The target is a DUF1905 domain-containing protein from Parasphingorhabdus.

Target sequence: MSNHAYMITNELWTWTSENRRGNYHFLSVPDDIEKEIRTHAAVRRLELGLPTKRGWGAVKVEATIGKTVWQTSMFPGIDENAYVLPVKASVRKAEGIVVGNKVSCKLELL

Starting nanobody, numbered sequentially along the chain: DVQLQASGGGSVQAGGSLRLSCVASQNGVFKYTIGWYRQVPGSQRERVALIFLDSIDYAGSVEGRFTISRDNAKNSIYLQMNNLKPEDSAVYYCRAKYDGTYWGQGTQVTVSS

Predicted complex (target, then binder):
């Protein structure tokens, strides 16, 4: 059975624009995990006959925190080497997590 | 390969305005994280303006004076710089993070008193 699951453990952080219109909650994806996921996604695109890696910057994943599972995407972050995983309010409420908590999250490439 | 070409720099008196442009050689490069950075010789490059997801963020020193924008139809991003001050003098770089990180070559902005 293919095992394309990745584990990350990082502090939940928030980002609010200076105009206060956007307020997001993220887990940062460590550099080595991000590289592995991006490489796997690139190989998968080639195997599916998709024309170019230029067609994607976001990576679709299934995420698991505690007992809560949801589908989302990892996005290019602010820092040069970081991707970010958004953690929506329903997941945060279900798992009782807040900014500053260390959170373990399983990622599986979709 | 992807190239970013920055332009629009120049010399201007304090209080003046400049509009920087940055064009990408391929579509989609400005879809996600984009920004403008500046660097004075001997200092680290600092972030001036950022579009990240659906939010815009500015360095405190330029808030209210600078406006970042994106025109996907022209594969371009811009920095409108109003009420320029001598401390805004720097080389300005555009940046995009998409399927990699891309930097423009820089454009010099010089603001005289």
């Amino acid at each position: 059975m293919s095992n394309h699951a990745y584990m990350i453990t990082n502090e939940l952080w928030t980002w609010t624009s200076e105009n206060r219109r956007g307020n997001y909650h993220f887990l940062s994806v460590p550099d080595d995990i991000e590289k592995e996921i991006r490489t796997h996604a690139a190989v998968r695109r080639l195997e599916l006959g998709l024309p170019t890696k230029r067609g994607w910057g976001a990576v679709k994943v299934e995420a698991t925190i505690g007992k809560t599972v949801w589908q989302t995407s990892m996005f290019p972050g602010i820092d040069e080497n970081a991707y970010v995983l958004p953690v929506k309010a329903s997941v945060r409420k279900a798992e009782g997590i807040v900014v500053g908590n260390k959170v373990s999250c399983k990622l599986e490439l979709l | 390969d992807v190239q970013l070409q920055a332009s629009g720099g120049g010399s201007v008196q304090a209080g003046g305005s400049l509009r920087l442009s940055c064009v990408a050689s391929q579509n989609g490069v400005f879809k996600y994280t984009i920004g403008w950075y500046r660097q004075v010789p001997g200092s680290q490059r600092e972030r001036v303006a950022l579009i990240f997801l659906d939010s815009i963020d500015y360095a405190g020193s330029v808030e209210g004076r600078f406006t970042i924008s994106r025109d996907n139809a022209k594969n371009s991003i811009y920095l409108q710089m109003n009420n320029l001050k001598p401390e805004d003098s720097a080389v300005y770089y555009c940046r995009a993070k998409y399927d990699g990180t891309y930097w423009g070559q820089g454009t010099q902005v010089t603001v005289s008193s």

All structures, and all gains, losses and ties reported here, were computed rather than measured.

## Step 1

With Asp57Ala and Tyr58Gly in CDR2, the nanobody came out level with the starting design in the prediction, and neither mutation was kept. Asp57 had rested against target Trp15, and Tyr58 had grazed target Glu18. The smaller replacements made no lasting contact, suggesting that both original contacts were peripheral.

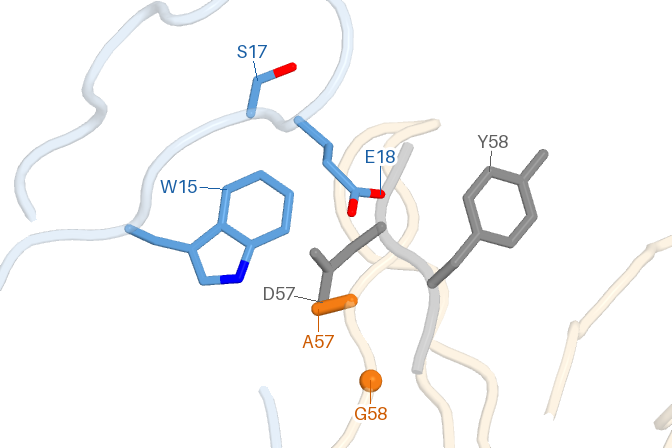
Asp57Ala and Tyr58Gly near target Trp15, Ser17 and Glu18, with old side chains gray, new ones orange and target residues blue. Dashes in these pictures mark polar contacts in a single prediction; some don't hold up in repeat predictions, and the text doesn't count them.

## Step 2

Tyr32Asn, Leu53Asp and Tyr98Ile together were predicted to bind far more weakly than the starting design. No reliable complex emerged. Tyr32 had lain against target Gly57, Phe75 and Pro76, Leu53 against target Tyr24, Phe26 and Phe75, and Tyr98 against target Trp56 and Gly57. Small polar side chains at 32 and 53 probably suited this largely aromatic surface poorly.

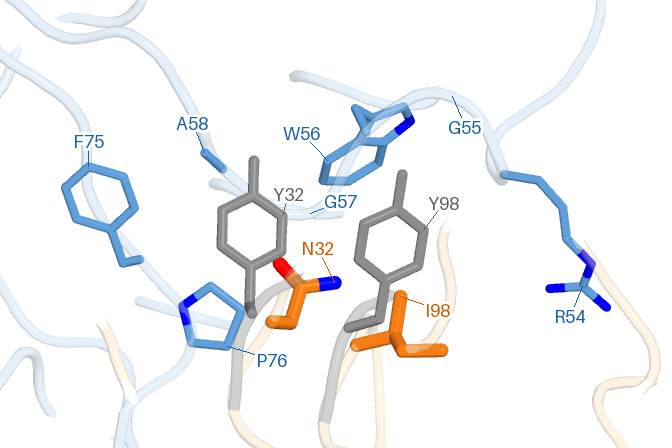
Tyr98Ile and Tyr32Asn, overlaid on the earlier pose, near target Trp56, Gly57, Phe75 and Pro76.

## Step 3

The combination of Gln26Gly, Phe52Leu and Asp54Ile fell far behind the starting design in the prediction. Its position on the target became uncertain. Gln26 had hydrogen-bonded to target Arg54, whereas Asp54 had only brushed target Tyr24. Phe52 had nestled among target Trp15, Phe26, Gly77 and Ile78, a hydrophobic site that leucine may have underfilled.

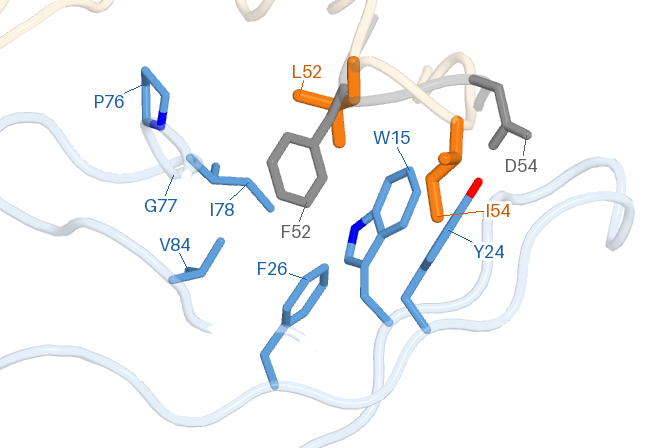
Phe52Leu and Asp54Ile, overlaid on the earlier pose, near target Trp15, Tyr24, Phe26 and Ile78.

## Step 4

Lys97Met, Tyr98Gly and Asp99Gly in CDR3 gave a variant predicted to bind more tightly, which became the best design so far. Lys97 had contacted target Pro76 and the Glu80 backbone; the uncharged methionine instead lay against target Gly77 and Ile78. Tyr98's contacts with target Trp56 and Gly57 were largely lost, as was Asp99's salt bridge to target Arg54, but the Gly99 backbone hydrogen-bonded to target Tyr83.

Binder Val2 and Val29 now reached target Trp56, and binder Arg47 paired with target Asp79. The trimmed loop may have allowed a closer fit, although no single mutation could be credited.

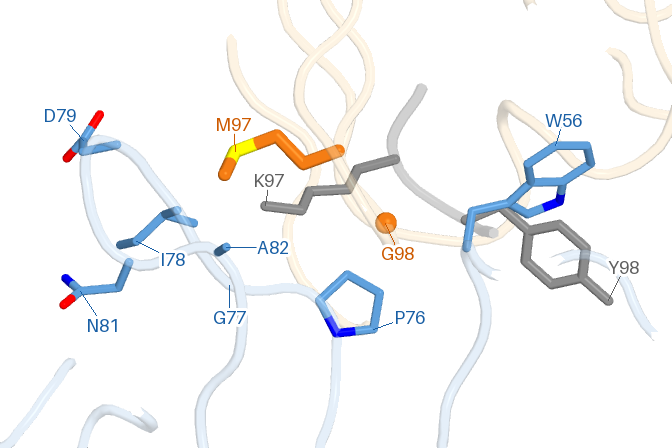
Lys97Met and Tyr98Gly near target Trp56, Pro76, Gly77 and Ile78.

## Step 5

Adding Ser55Val, Ile56Tyr and Gly98Phe led to weaker predicted binding than the best design so far. Val55 kept serine's contact with target Trp15 and added Gly22 and Tyr24, while Tyr56 scarcely reached target Asn19. Phe98 settled against target Arg54, Gly55 and Trp56, but binder Val2 and Val29 lost their hold on that tryptophan, perhaps displaced by the new ring.

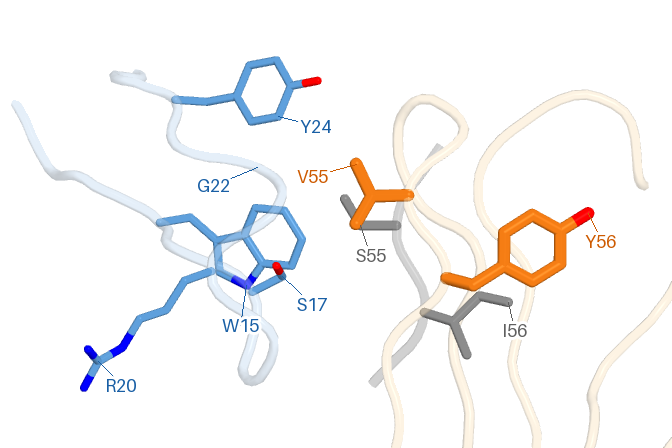
Ser55Val and Ile56Tyr near target Trp15, Gly22 and Tyr24.

## Step 6

A variant carrying Leu50Arg, Tyr58Pro and Gly98Arg came out far behind in the prediction. It could not be placed reliably. Arginine put a charge where Leu50 had met hydrophobic target Ile78, and bulk where Gly98 had skimmed target Gly55 and Trp56. Proline at the non-contacting position 58 may also have strained the nanobody's backbone.

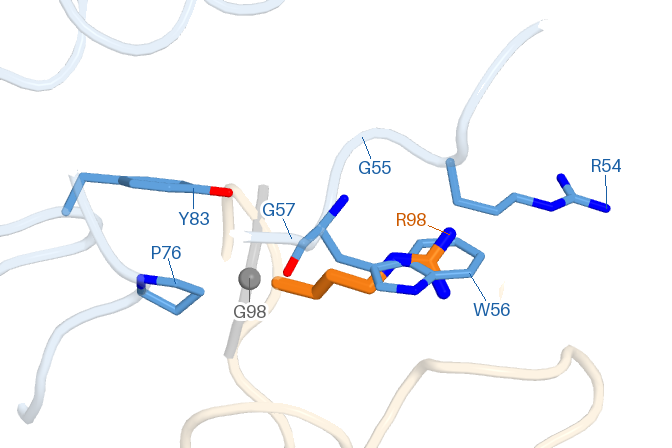
Gly98Arg, overlaid on the earlier pose, near target Arg54, Trp56 and Tyr83.

## Step 7

Lys31Arg and Thr33Val in CDR1 were predicted to weaken binding greatly. The binding arrangement was left unresolved. Lys31 had made no stable contact, but Thr33 had hydrogen-bonded to the backbone of target Pro76 and Gly77. Valine has threonine's shape without its hydroxyl, making it the likelier cause.

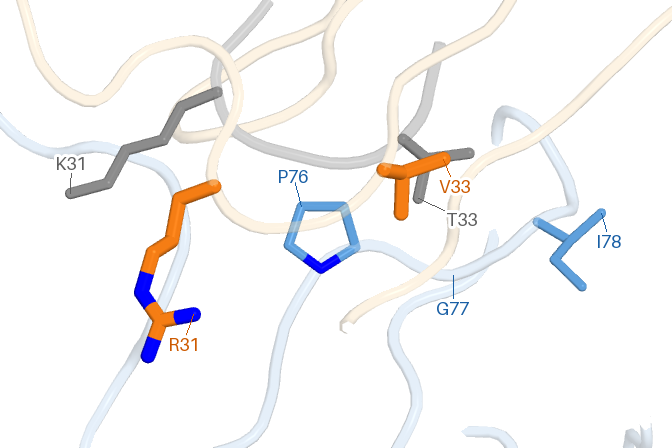
Thr33Val and Lys31Arg near target Pro76, Gly77 and Ile78.

## Step 8

Gly28Tyr alone came out ahead in the prediction and was carried forward. This CDR1 position retained its backbone hydrogen bond to target Trp56 and now also packed against that residue, plausibly burying more of the large aromatic side chain. Elsewhere, the binder's Gly98 backbone gained hydrogen bonds to target Gly57 and Tyr83, while binder Asp54 lost one to target Tyr24.

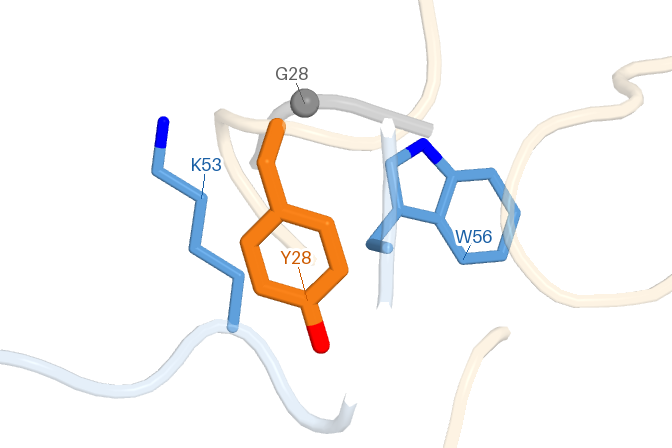
Gly28Tyr near target Lys53 and Trp56.

## Step 9

Thr33Gly, Phe52Leu and Gly99Glu yielded far weaker predicted binding than the best design so far. No dependable structure of the complex was obtained. The mutations removed Thr33's hydroxyl and the Phe52 ring, which by now also reached target Val84, and added a charge where Gly99 had grazed target Arg38 and Trp56. Any of these could have contributed.

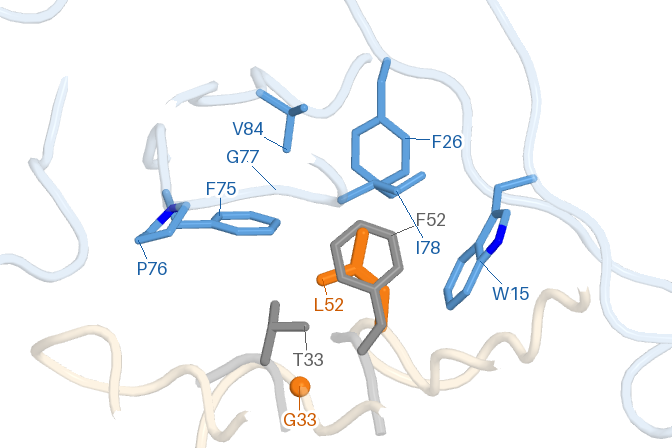
Phe52Leu and Thr33Gly near target Trp15, Phe26, Pro76 and Gly77.

## Step 10

The prediction put Phe52Tyr, Tyr58Ser and Met97Val, made together, far behind. The variant had no well-defined placement. Tyr58 had lacked lasting contacts, but tyrosine at 52 brought a hydroxyl into a hydrophobic site, and valine may have been too short to replace Met97 against target Gly77 and Ile78.

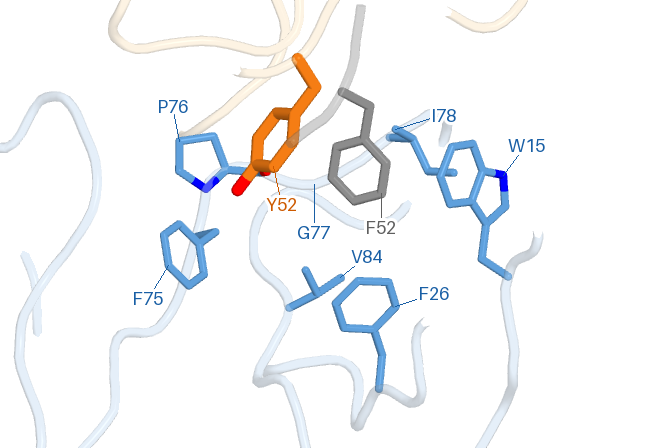
Phe52Tyr, overlaid on the earlier pose, near target Trp15, Phe26, Ile78 and Val84.

## Step 11

With Tyr32Ala and Phe52Val, the nanobody was predicted to bind much more weakly. Its orientation was uncertain. Tyr32 had covered target Trp56, Gly57, Ala58 and Pro76 and hydrogen-bonded to the Ala58 backbone. Removing it along with the Phe52 ring probably left gaps in two neighbouring parts of the interface.

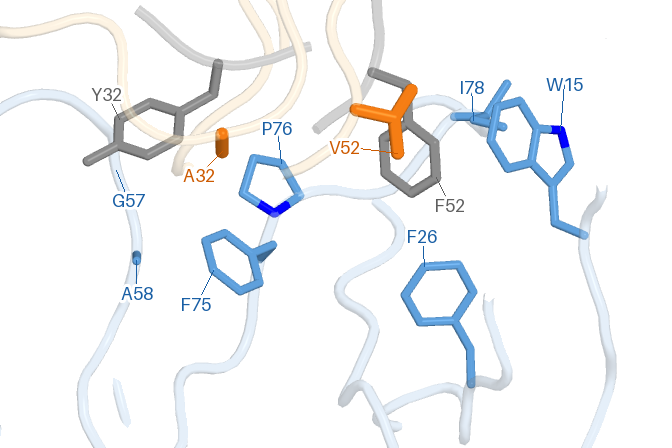
Phe52Val and Tyr32Ala near target Trp15, Phe26, Ala58 and Pro76.

## Step 12

Ile34Val and Ser55Asn came out ahead in the prediction, and both entered the best design so far. Position 34, in CDR1, had no stable target contact before or after. In CDR2, Asn55 preserved serine's contacts with target Trp15 and Ser17, reached target Arg20 and hydrogen-bonded to target Tyr24, although binder Tyr32 lost its bond to the target Ala58 backbone. The longer polar side chain plausibly explained the gain, but was not tested alone.

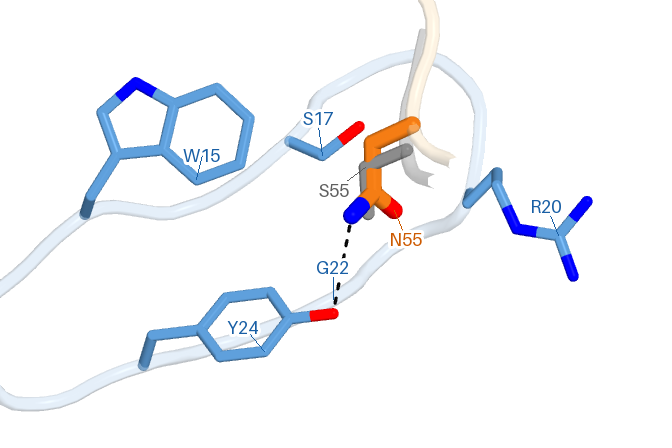
Ser55Asn near target Trp15, Ser17, Arg20 and Tyr24.

## Step 13

Predicted binding was far weaker with Gly99Asp and Tyr102Trp in CDR3. No trustworthy arrangement was found. Tyr102 had leaned on target Trp56, where a larger ring may not have fitted. Aspartate at 99 had formed a salt bridge in the starting design, so any penalty from restoring it presumably depended on the altered surroundings.

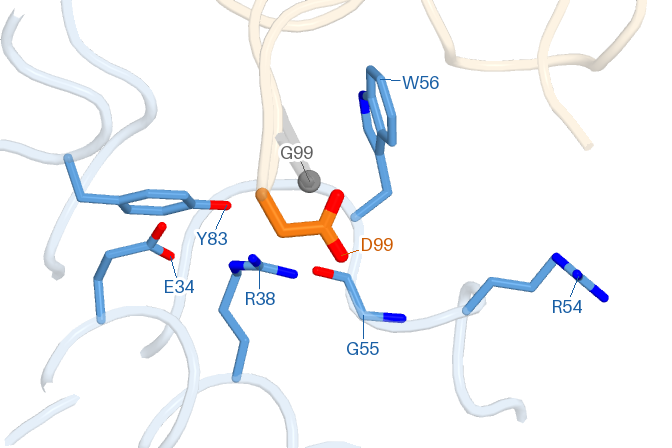
Gly99Asp, overlaid on the earlier pose, near target Arg38, Arg54, Trp56 and Tyr83.

## Step 14

Thr33Pro by itself fell far behind the best design so far in the prediction. The complex could not be modelled with confidence. Proline cannot donate threonine's hydrogen bonds to the backbone of target Pro76 and Gly77, and it may also have distorted CDR1. Like valine and glycine before it, it lacked the hydroxyl.

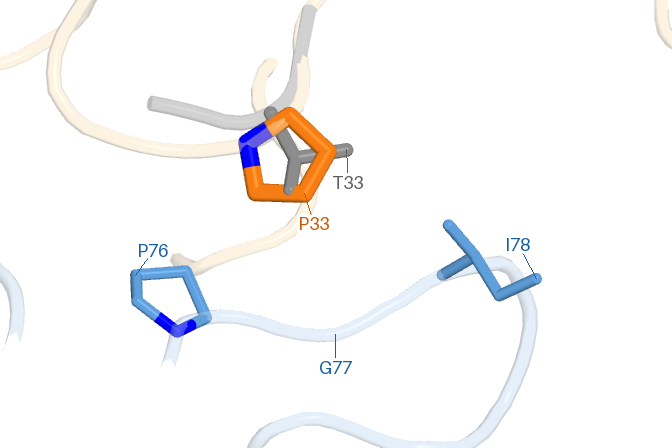
Thr33Pro, overlaid on the earlier pose, near target Pro76, Gly77 and Ile78.

## Step 15

Val29Ala, Ile56His and Arg95Tyr were together predicted to bind far more weakly. The placement was again unreliable. Val29 had touched target Trp56, the Ile56 backbone had hydrogen-bonded to target Asn19, and Arg95 had bonded to the backbone of target Asp79. Shortening Val29 and losing a positive charge beside an acidic loop were both plausible costs.

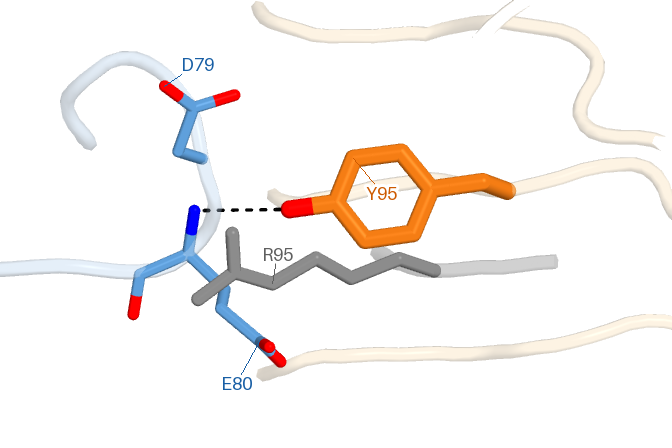
Arg95Tyr near target Asp79 and Glu80.

## Step 16

Tyr28Arg with Ala96Ile came out far behind in the prediction. No clear binding mode remained. Arginine replaced the ring lying against target Trp56 and put a positive charge near target Arg54. Ala96 had only brushed the same tryptophan, and isoleucine may have crowded it.

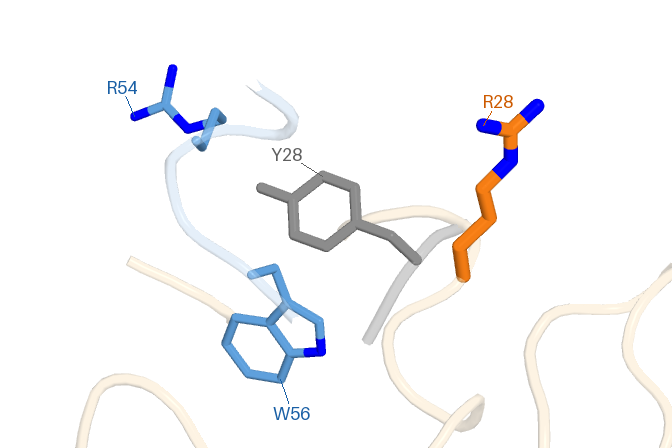
Tyr28Arg, overlaid on the earlier pose, near target Arg54 and Trp56.

## Step 17

Leu50Met left predicted binding essentially unchanged and was not retained. Methionine maintained leucine's contact with target Ile78 and also reached target Trp15. Either hydrophobic side chain appeared adequate, and the extra contact brought no evident benefit.

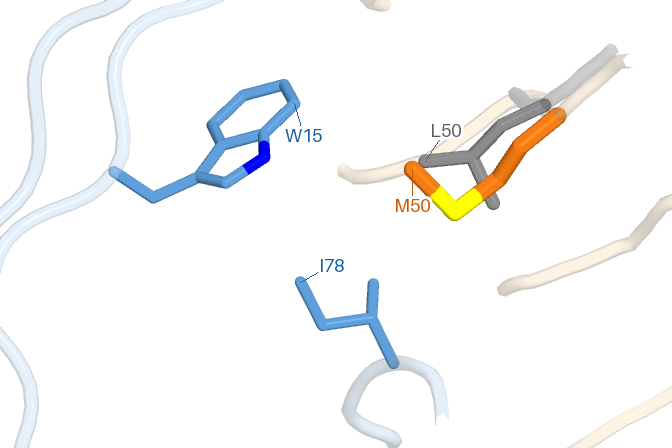
Leu50Met near target Trp15 and Ile78.

## Step 18

The variant with Tyr32Val, Thr33Leu and Leu50Asn was predicted to bind far more weakly. Where it sat could not be established. It lacked Tyr32's broad contact with target Trp56 to Ala58, Thr33's hydrogen bonds and Leu50's hydrophobic match to target Ile78, and these losses could not be separated.

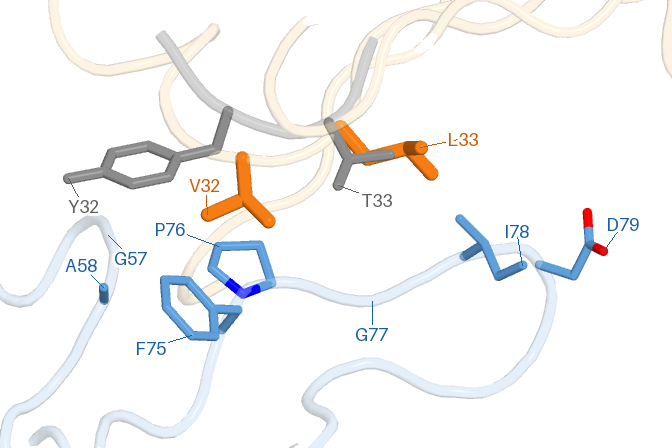
Tyr32Val and Thr33Leu, overlaid on the earlier pose, near target Gly57, Ala58, Pro76 and Gly77.

## Resulting design

The best design overall came from step 12 and carried Gly28Tyr, Ile34Val, Ser55Asn, Lys97Met, Tyr98Gly and Asp99Gly. It was predicted to bind far more tightly than the starting nanobody, with a confidently modelled interface.

Final sequence: DVQLQASGGGSVQAGGSLRLSCVASQNYVFKYTVGWYRQVPGSQRERVALIFLDNIDYAGSVEGRFTISRDNAKNSIYLQMNNLKPEDSAVYYCRAMGGGTYWGQGTQVTVSS

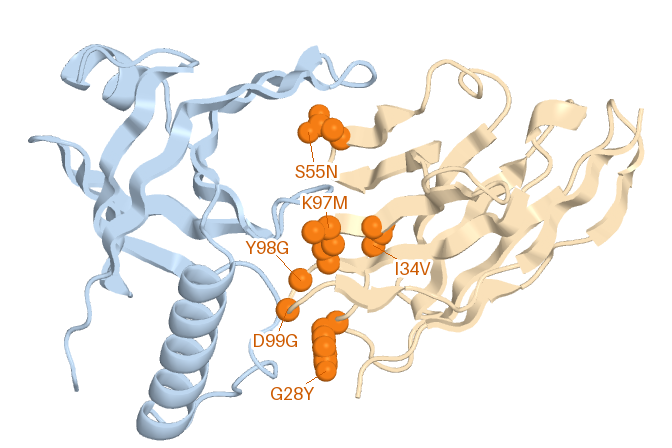
The final complex, with the target pale blue, the binder pale orange and side chains that differ from the start as orange spheres.

The predictions favored surrounding target Trp56 with aromatic and hydrophobic side chains: binder Val2, Tyr28, Val29, Tyr32 and Tyr102. They also favored covering the patch formed by target Trp15, Tyr24, Phe26, Phe75 and Ile78 with binder Phe52, Leu53, Met97 and either leucine or methionine at 50. The preferred polar partners were Thr33 for the backbone of target Pro76 and Gly77, Asn55 for target Tyr24, and Arg47 and Arg95 for target Asp79. Glycines at binder positions 98 and 99 appeared to permit a close approach.

The predictions argued against replacing Thr33, Tyr32 or Phe52, putting charged or polar groups on the hydrophobic patch, and restoring bulk at 98 or 99. Only Gly28Tyr, Thr33Pro and Leu50Met were tested singly, so the other preferences were inferred from combined mutations and modelled contacts.